Researcher: The surface this nanobody covers consists of a strand, its neighbour and a nearby loop on a (2Fe-2S)-binding protein from Spirochaetota.

Target: MPGITLTYVDGRRVEFEASPVVSVLVAAQRAGVALRHDCGGKAACGTCRVRVESGVTSPKTDRERHRLEAVGAGADERLACQARAGSDLRLAASLALGGPAVPGEPEGGRA

Starting nanobody: EVQLVESGGGLVQTGDSLRLSCAASGSDYIPLSMAWFRQAPGKQRELVARVKFNGNTEYADFAKVRFTISRDTAKQTVYLQMSSLRPEDTAVYYCAVKMGLRTYWGQGTQVTVSS

The two are predicted to dock like this:
């Protein structure tokens, strides 16, 4: 049963159970973990970006890759709404939970 | 080492309000959930309310109308606002905090509601 350790930009962490059949975002939601996802998990905003520090994740789709490129993501970053755990994961959130809205996006983002 | 500091209990009269607080310290983990349980003499410990890191809440049926749980994640603190207190609410109230995969319990604070 894989586990996720997620470190936020302020250095604080959560630990919760992963599931190989749902995304990291859905697993976080099931565990009551706050993770930013302004577009609602649709791979449209990039606010759910995490950096994979260790572990195995599902392959990227073309749609995810395109969104990651559009937001200037690093090579080790994934969209939590698209990635699934293949092993225990250590992840770092790329954006703060309470940060301002991304320029050019509608207000009403969620964490 | 995780420490829980509970406060806010006491003796009050029927109809009064009371706010319980529980502050967690000693860990760089954010609690997945923070909850209040209560135990009256001769009864089993029962959930009063729970709040998760993402804001989701759960209330026991008896608490849904009269009690409100909230948390301040920056202070690692959970609150229970109790209104319209009744003698039946007399119990020891316990803070429960899930930190990582472990649950920690406070030592309890007595709430006594006189008629």
């Amino acid at each position: 049963m894989p586990g996720i350790t997620l470190t936020y930009v302020d250095g604080r962490r959560v630990e919760f159970e992963a599931s190989p059949v749902v995304s990291v975002l859905v697993a976080a939601q099931r565990a009551g973990v706050a993770l930013r996802h302004d577009c609602g998990g649709k791979a449209a905003c990039g606010t759910c970006r995490v950096r994979v520090e260790s572990g195995v994740t599902s392959p990227k789709t073309d749609r995810e890759r395109h969104r990651l490129e559009a937001v200037g993501a690093g090579a080790d970053e994934r969209l939590a709404c698209q990635a699934r755990a293949g092993s225990d994961l250590r992840l770092a959130a790329s954006l703060a939970l309470g940060g301002p809205a991304v320029p050019g996006e509608p207000e009403g983002g969620r964490a | 080492e995780v420490q829980l500091v509970e406060s806010g209990g006491g003796l009050v009269q029927t109809g009064d309000s009371l706010r319980l607080s529980c502050a967690a310290s000693g860990s760089d983990y954010i609690p997945l959930s923070m909850a209040w349980f209560r135990q009256a003499p001769g009864k089993q410990r029962e959930l009063v309310a729970r709040v998760k890191f993402n804001g989701n809440t759960e209330y026991a049926d008896f608490a849904k109308v009269r009690f409100t749980i909230s948390r301040d994640t920056a202070k690692q603190t959970v609150y229970l606002q109790m209104s319209s207190l009744r003698p039946e609410d007399t119990a020891v109230y316990y803070c429960a905090v899930k930190m990582g995969l472990r649950t920690y319990w406070g030592q309890g604070t007595q709430v006594t509601v006189s008629s």

How do they meet?

Modeller: All structures and binding effects here come from computation, not from experiment. Numbering runs sequentially along each chain, without an antibody scheme. The binder's CDR1 lies along target strand residues R12 to E15, while its CDR2 meets Y8 and the loop from G32 to A34. Both form backbone hydrogen bonds with the target, and CDR3 touches E15.

Researcher: What does the substitution Y29→L do in CDR1?

Modeller: It is predicted to improve binding. Tyrosine rests on the target's R13, V14 and E15, and leucine keeps R13 and E15. Nearby, binder I30 gains packing against R13, while binder F53 loses V14. A smaller nonpolar group may sit more comfortably against the carbon stems of the two charged side chains. L29 is carried forward.

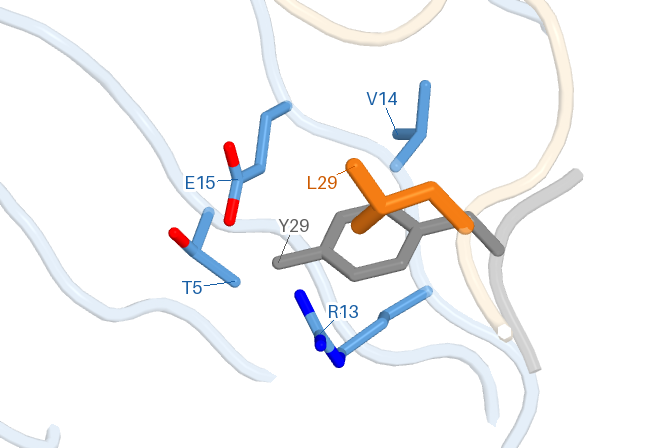
Y29→L beside target T5, R13, V14 and E15, with the old side chain gray, the new one orange and target residues blue. These views use one predicted model apiece and draw its polar contacts as dashes; only those that persist from model to model count as bonds in the text.

Researcher: And L29→V?

Modeller: That is predicted to be harmful. Valine touches the same target residues, R13 and E15, so the contacts alone don't explain it. Its shorter reach may cover them less well. Leucine stays.

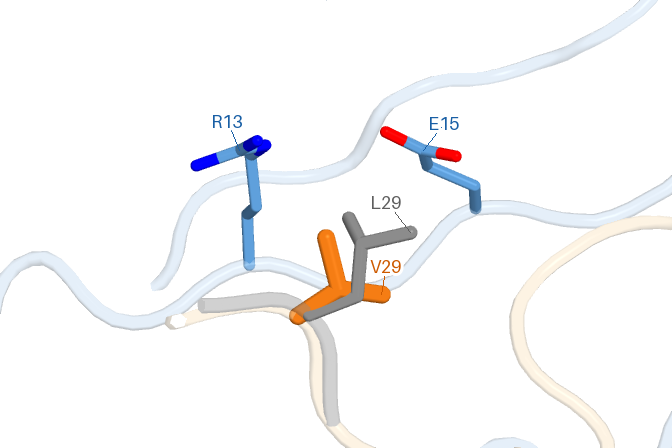
L29→V beside target R13 and E15.

Researcher: What about I30→V, K52→F, F53→Q and M99→I in one step?

Modeller: Together they are predicted to be helpful, and all four are kept. At binder position 53, glutamine trades much of the ring's packing for hydrogen bonds to the target's Y8 and the backbone of A34, and it touches V14. V30 retains the backbone bond to target R13 and packs on R12 and V14, giving up Y8. F52 lies against target G32 as lysine did, and neither residue at 99 makes steady contact.

Elsewhere in the binder, N54 gains target V33, D28 loses its salt bridge to R13, and L32 shifts from V14 to E15 and F16. The new hydrogen bonds may matter, but no single substitution can take the credit.

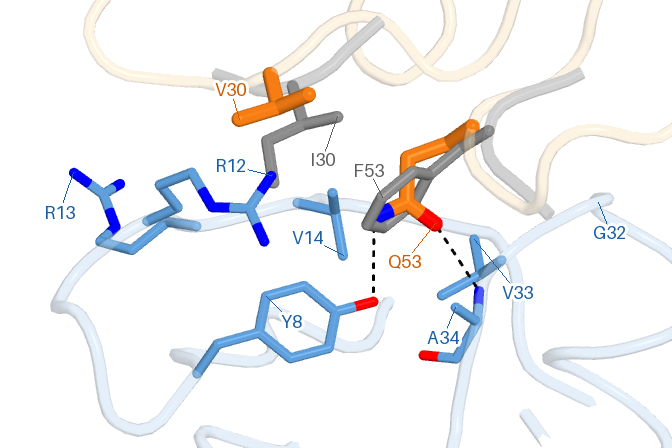
F53→Q and I30→V among target Y8, R12 to V14 and G32 to A34.

Researcher: Suppose L29→F, L32→I, F52→L and N54→G come together.

Modeller: The set is predicted to impair binding and is dropped. F29 adds target T5, I32 moves onto V14 and V33, and L52 still meets G32. Glycine at 54 keeps the backbone bond but loses asparagine's packing along the target loop. Binder D28 regains its salt bridge, while V30 loses target V14. The lost packing could be costly, though this step cannot separate the causes.

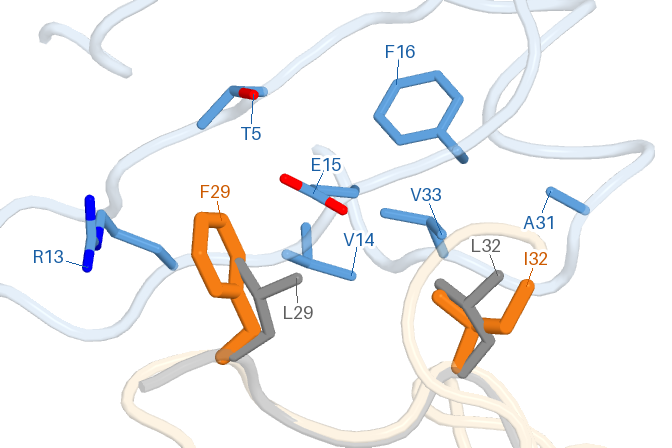
L32→I and L29→F near target T5, R13 to F16, A31 and V33.

Researcher: How does N54→V fare in CDR2?

Modeller: Binding is predicted to be impaired, so asparagine remains. Valine keeps the backbone bond to target G32 and the packing on G32, V33 and A34, and binder L101 even gains F16. The contacts offer no explanation. Perhaps asparagine better suits the local backbone shape.

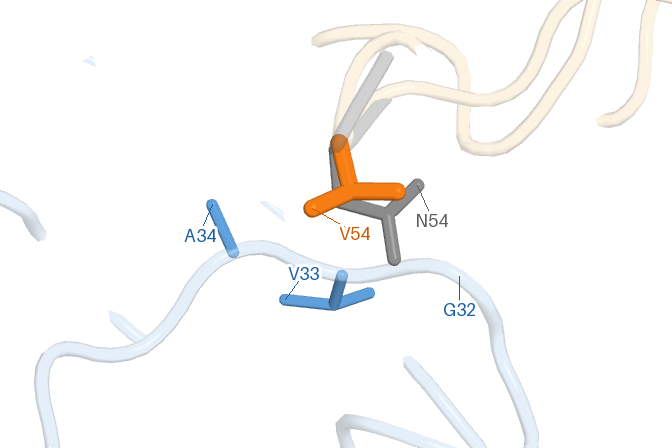
N54→V against target G32, V33 and A34.

Researcher: What happens with L29→Q?

Modeller: It is predicted to be very harmful. In the best design so far, leucine lies across target R13, V14 and E15. Glutamine gives up all that packing for a hydrogen bond to E15. An exposed bond competes with water and probably cannot repay the lost nonpolar cover. L29 stays.

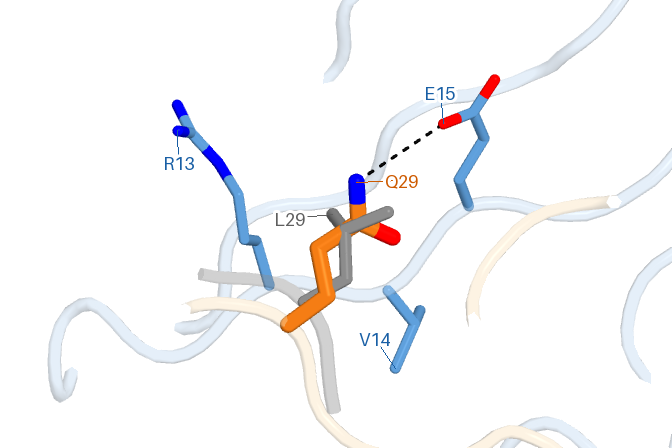
L29→Q beside target R13, V14 and E15.

Researcher: And T103→D, in CDR3?

Modeller: That is predicted to be harmless, with no clear gain, and it is not adopted. Neither side chain steadily touches the target, which may be why the added charge matters little. Binder L101 picks up target F16 here too, without evident benefit.

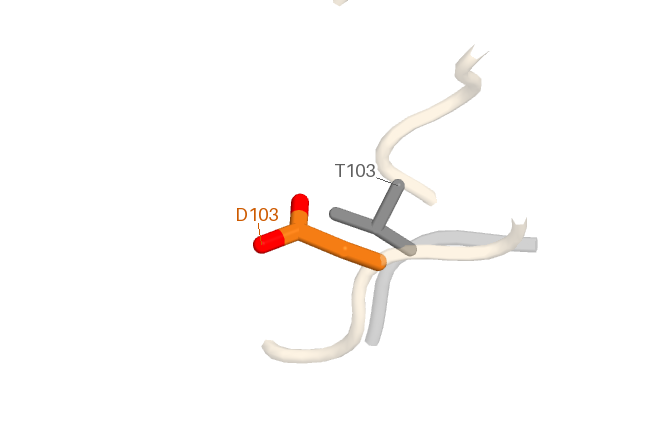
T103→D, with no target residue close enough to be drawn.

Researcher: What does Q53→Y do?

Modeller: It is predicted to impair binding. Tyrosine packs on the target's Y8, V14 and A34 and keeps the backbone bond to G32, but glutamine's hydrogen bonds to Y8 and A34 disappear. Binder N54 also loses target V33. This spot seems to favor a fitting polar group over a ring, and Q53 is retained.

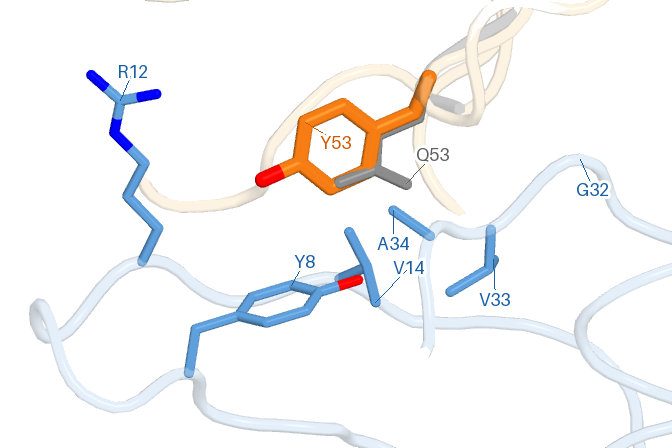
Q53→Y among target Y8, R12, V14 and G32 to A34.

Researcher: What about G100→R in CDR3?

Modeller: The step is predicted to be harmful. Glycine only grazes target E15, whereas arginine packs against it and forms a salt bridge, so the contacts don't account for the result. The loop may need glycine's flexibility, or the charge pair may not repay the cost of shedding water. G100 stays.

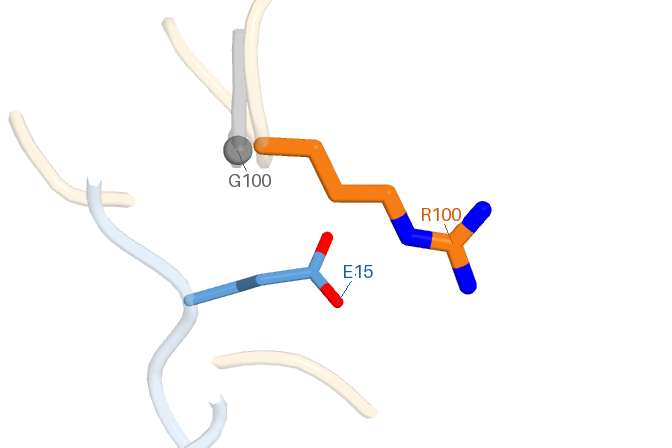
G100→R beside target E15.

Researcher: And L32→F in the binder's CDR1?

Modeller: That is predicted to impair binding severely. Leucine rests on target E15 and F16, but with phenylalanine the binder has no reliably predicted placement. The ring may be too bulky, though there are no trustworthy new contacts to confirm that. It is discarded.

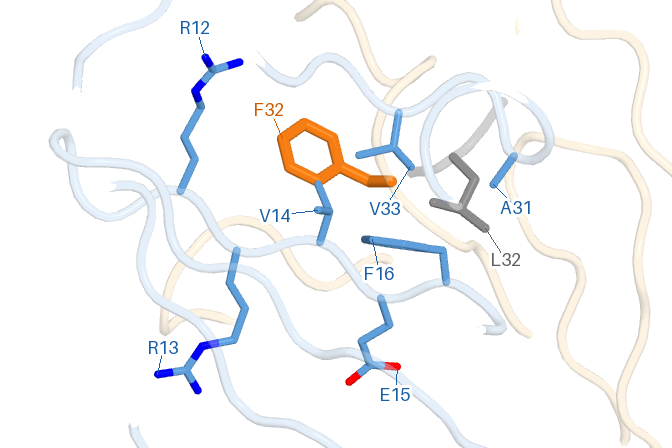
L32→F near target R12 to F16, A31 and V33.

Researcher: How about V30→Y, L32→Y, F52→E and N54→S together?

Modeller: They are predicted to be very harmful, and none is kept. The original residues touch both the target's strand and its loop, while the variant's position on the target becomes uncertain. Two large rings could crowd the strand, but the blame cannot be divided among the four changes.

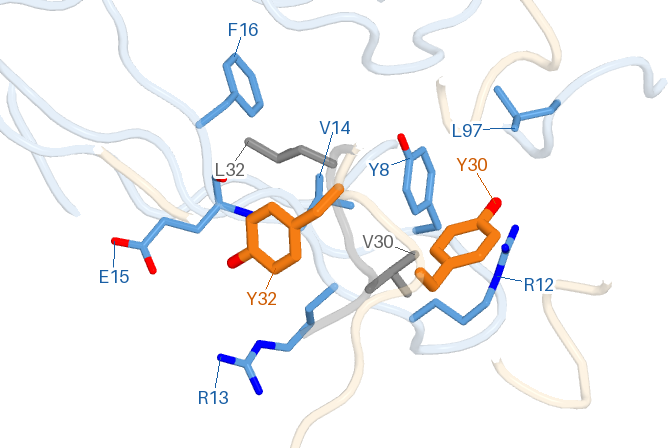
L32→Y and V30→Y, laid onto the earlier design's pose, near target Y8, R12 to F16 and L97.

Researcher: What of L29→Y, L32→I, Q53→L and K98→R?

Modeller: This combination is predicted to impair binding and is set aside. Y29 adds target T5, I32 exchanges E15 and F16 for V33, and position 98 remains without steady contact. L53 cannot make glutamine's side-chain hydrogen bonds. Binder D28 recovers its salt bridge, and V30 loses target V14. Earlier single substitutions cast suspicion on positions 29 and 53, but nothing is isolated here.

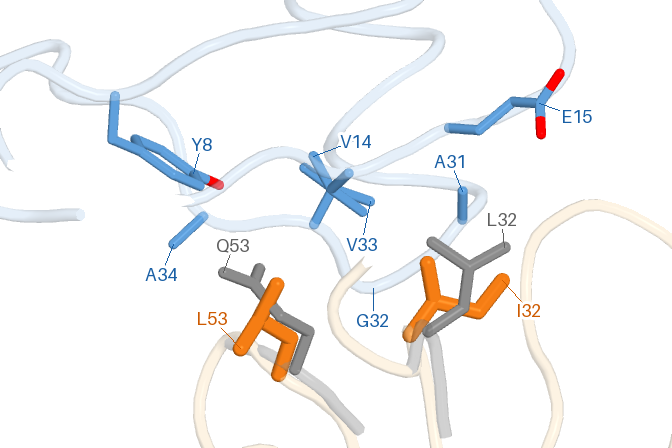
Q53→L and L32→I near target Y8, V14, E15 and A31 to A34.

Researcher: What does V30→T do?

Modeller: It is predicted to be strongly harmful. Valine packs on target R12 and V14 while its backbone bonds to R13. With threonine, no dependable binding arrangement emerges. The two are similar in shape, so swapping a methyl for a hydroxyl probably puts polarity where nonpolar contact is needed. V30 remains.

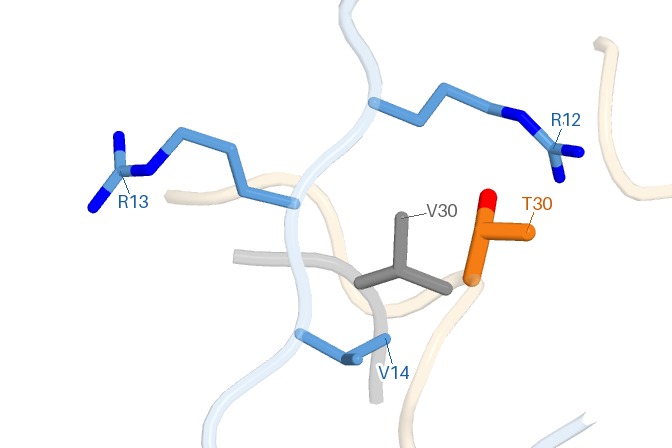
V30→T, laid onto the earlier design's pose, beside target R12, R13 and V14.

Researcher: And N54→L?

Modeller: Binding is predicted to be greatly impaired. Leucine keeps the backbone bond to target G32 and touches G32 and A34, but loses V33, while binder Q53 loses V14. Since valine also does worse here, the site may favor asparagine's polarity or backbone preferences over hydrophobic bulk. N54 is kept.

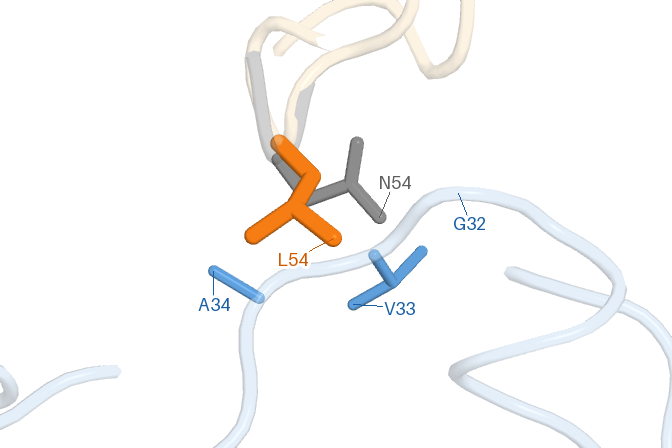
N54→L against target G32, V33 and A34.

Researcher: What happens with L32→H?

Modeller: It is predicted to be very harmful and is dropped. Leucine's packing on target E15 and F16 gives way to a complex too uncertain to interpret. Phenylalanine behaves similarly, suggesting that flat rings fit poorly at this binder position.

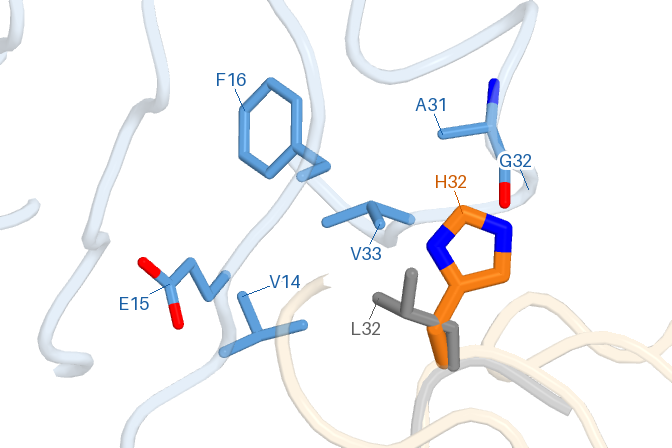
L32→H near target V14 to F16 and A31 to V33.

Researcher: And L32→I alone?

Modeller: That is predicted to improve binding, and it is carried forward. The side chain moves from target E15 and F16 onto V14 and V33, and binder L101 picks up F16. Isoleucine branches closer to the backbone, which may let it nestle against both valines, linking the target's strand and loop. Its presence in two poorer combinations shows how other substitutions can mask a useful one.

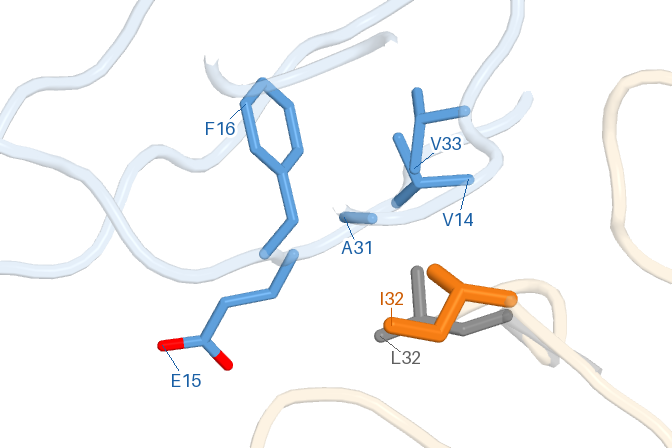
L32→I near target V14, E15, F16, A31 and V33.

Researcher: What about Q53→M?

Modeller: It is predicted to be harmful. Methionine packs on target Y8, V14 and V33 and keeps the backbone bond to G32, but loses the hydrogen bonds to Y8 and A34. Binder N54 also loses V33. Methionine is close to glutamine in size, so the amide is probably what counts. Q53 stays.

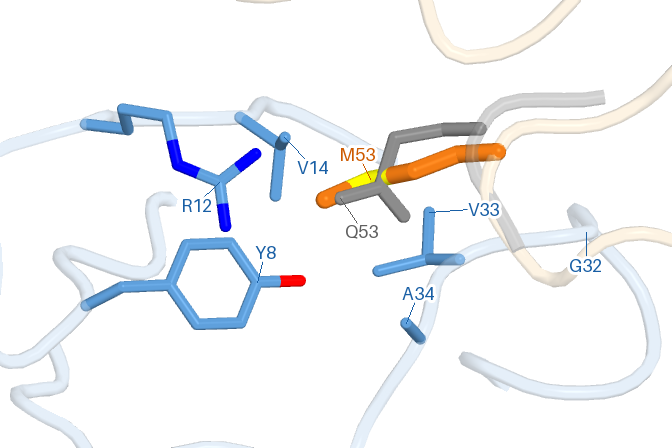
Q53→M among target Y8, R12, V14 and G32 to A34.

Researcher: Which design is best overall?

Modeller: The one carrying Y29→L, I30→V, L32→I, K52→F, F53→Q and M99→I. It is predicted to bind far better than the start, with a confidently modelled interface.

Final nanobody: EVQLVESGGGLVQTGDSLRLSCAASGSDLVPISMAWFRQAPGKQRELVARVFQNGNTEYADFAKVRFTISRDTAKQTVYLQMSSLRPEDTAVYYCAVKIGLRTYWGQGTQVTVSS

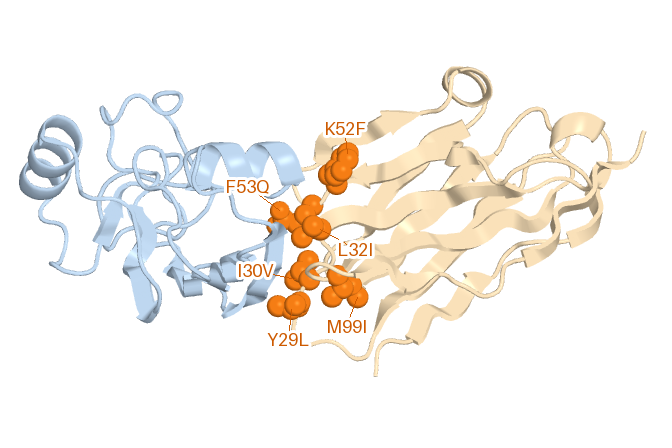
The whole final complex, with the target pale blue, the binder pale orange and side chains that differ from the start as orange spheres.

Researcher: So what does this target want from a binder?

Modeller: The predictions favor aliphatic side chains in CDR1: leucine at 29 across the target's R13 to E15, valine at 30 against R12 and V14, and isoleucine at 32 against V14 and V33. In CDR2 they favor amides, with glutamine at 53 bonding to target Y8 and A34, and asparagine at 54 along the loop. Backbone bonds to target R13 and G32 tie down both regions. Binder D28, F52 and L101 add contacts whose separate worth is untested.

The predictions argue against polar replacements at binder positions 29 and 30, rings at 32, hydrophobic replacements at 53 and 54, and arginine at 100. An extra hydrogen bond or salt bridge is not enough by itself to improve predicted binding.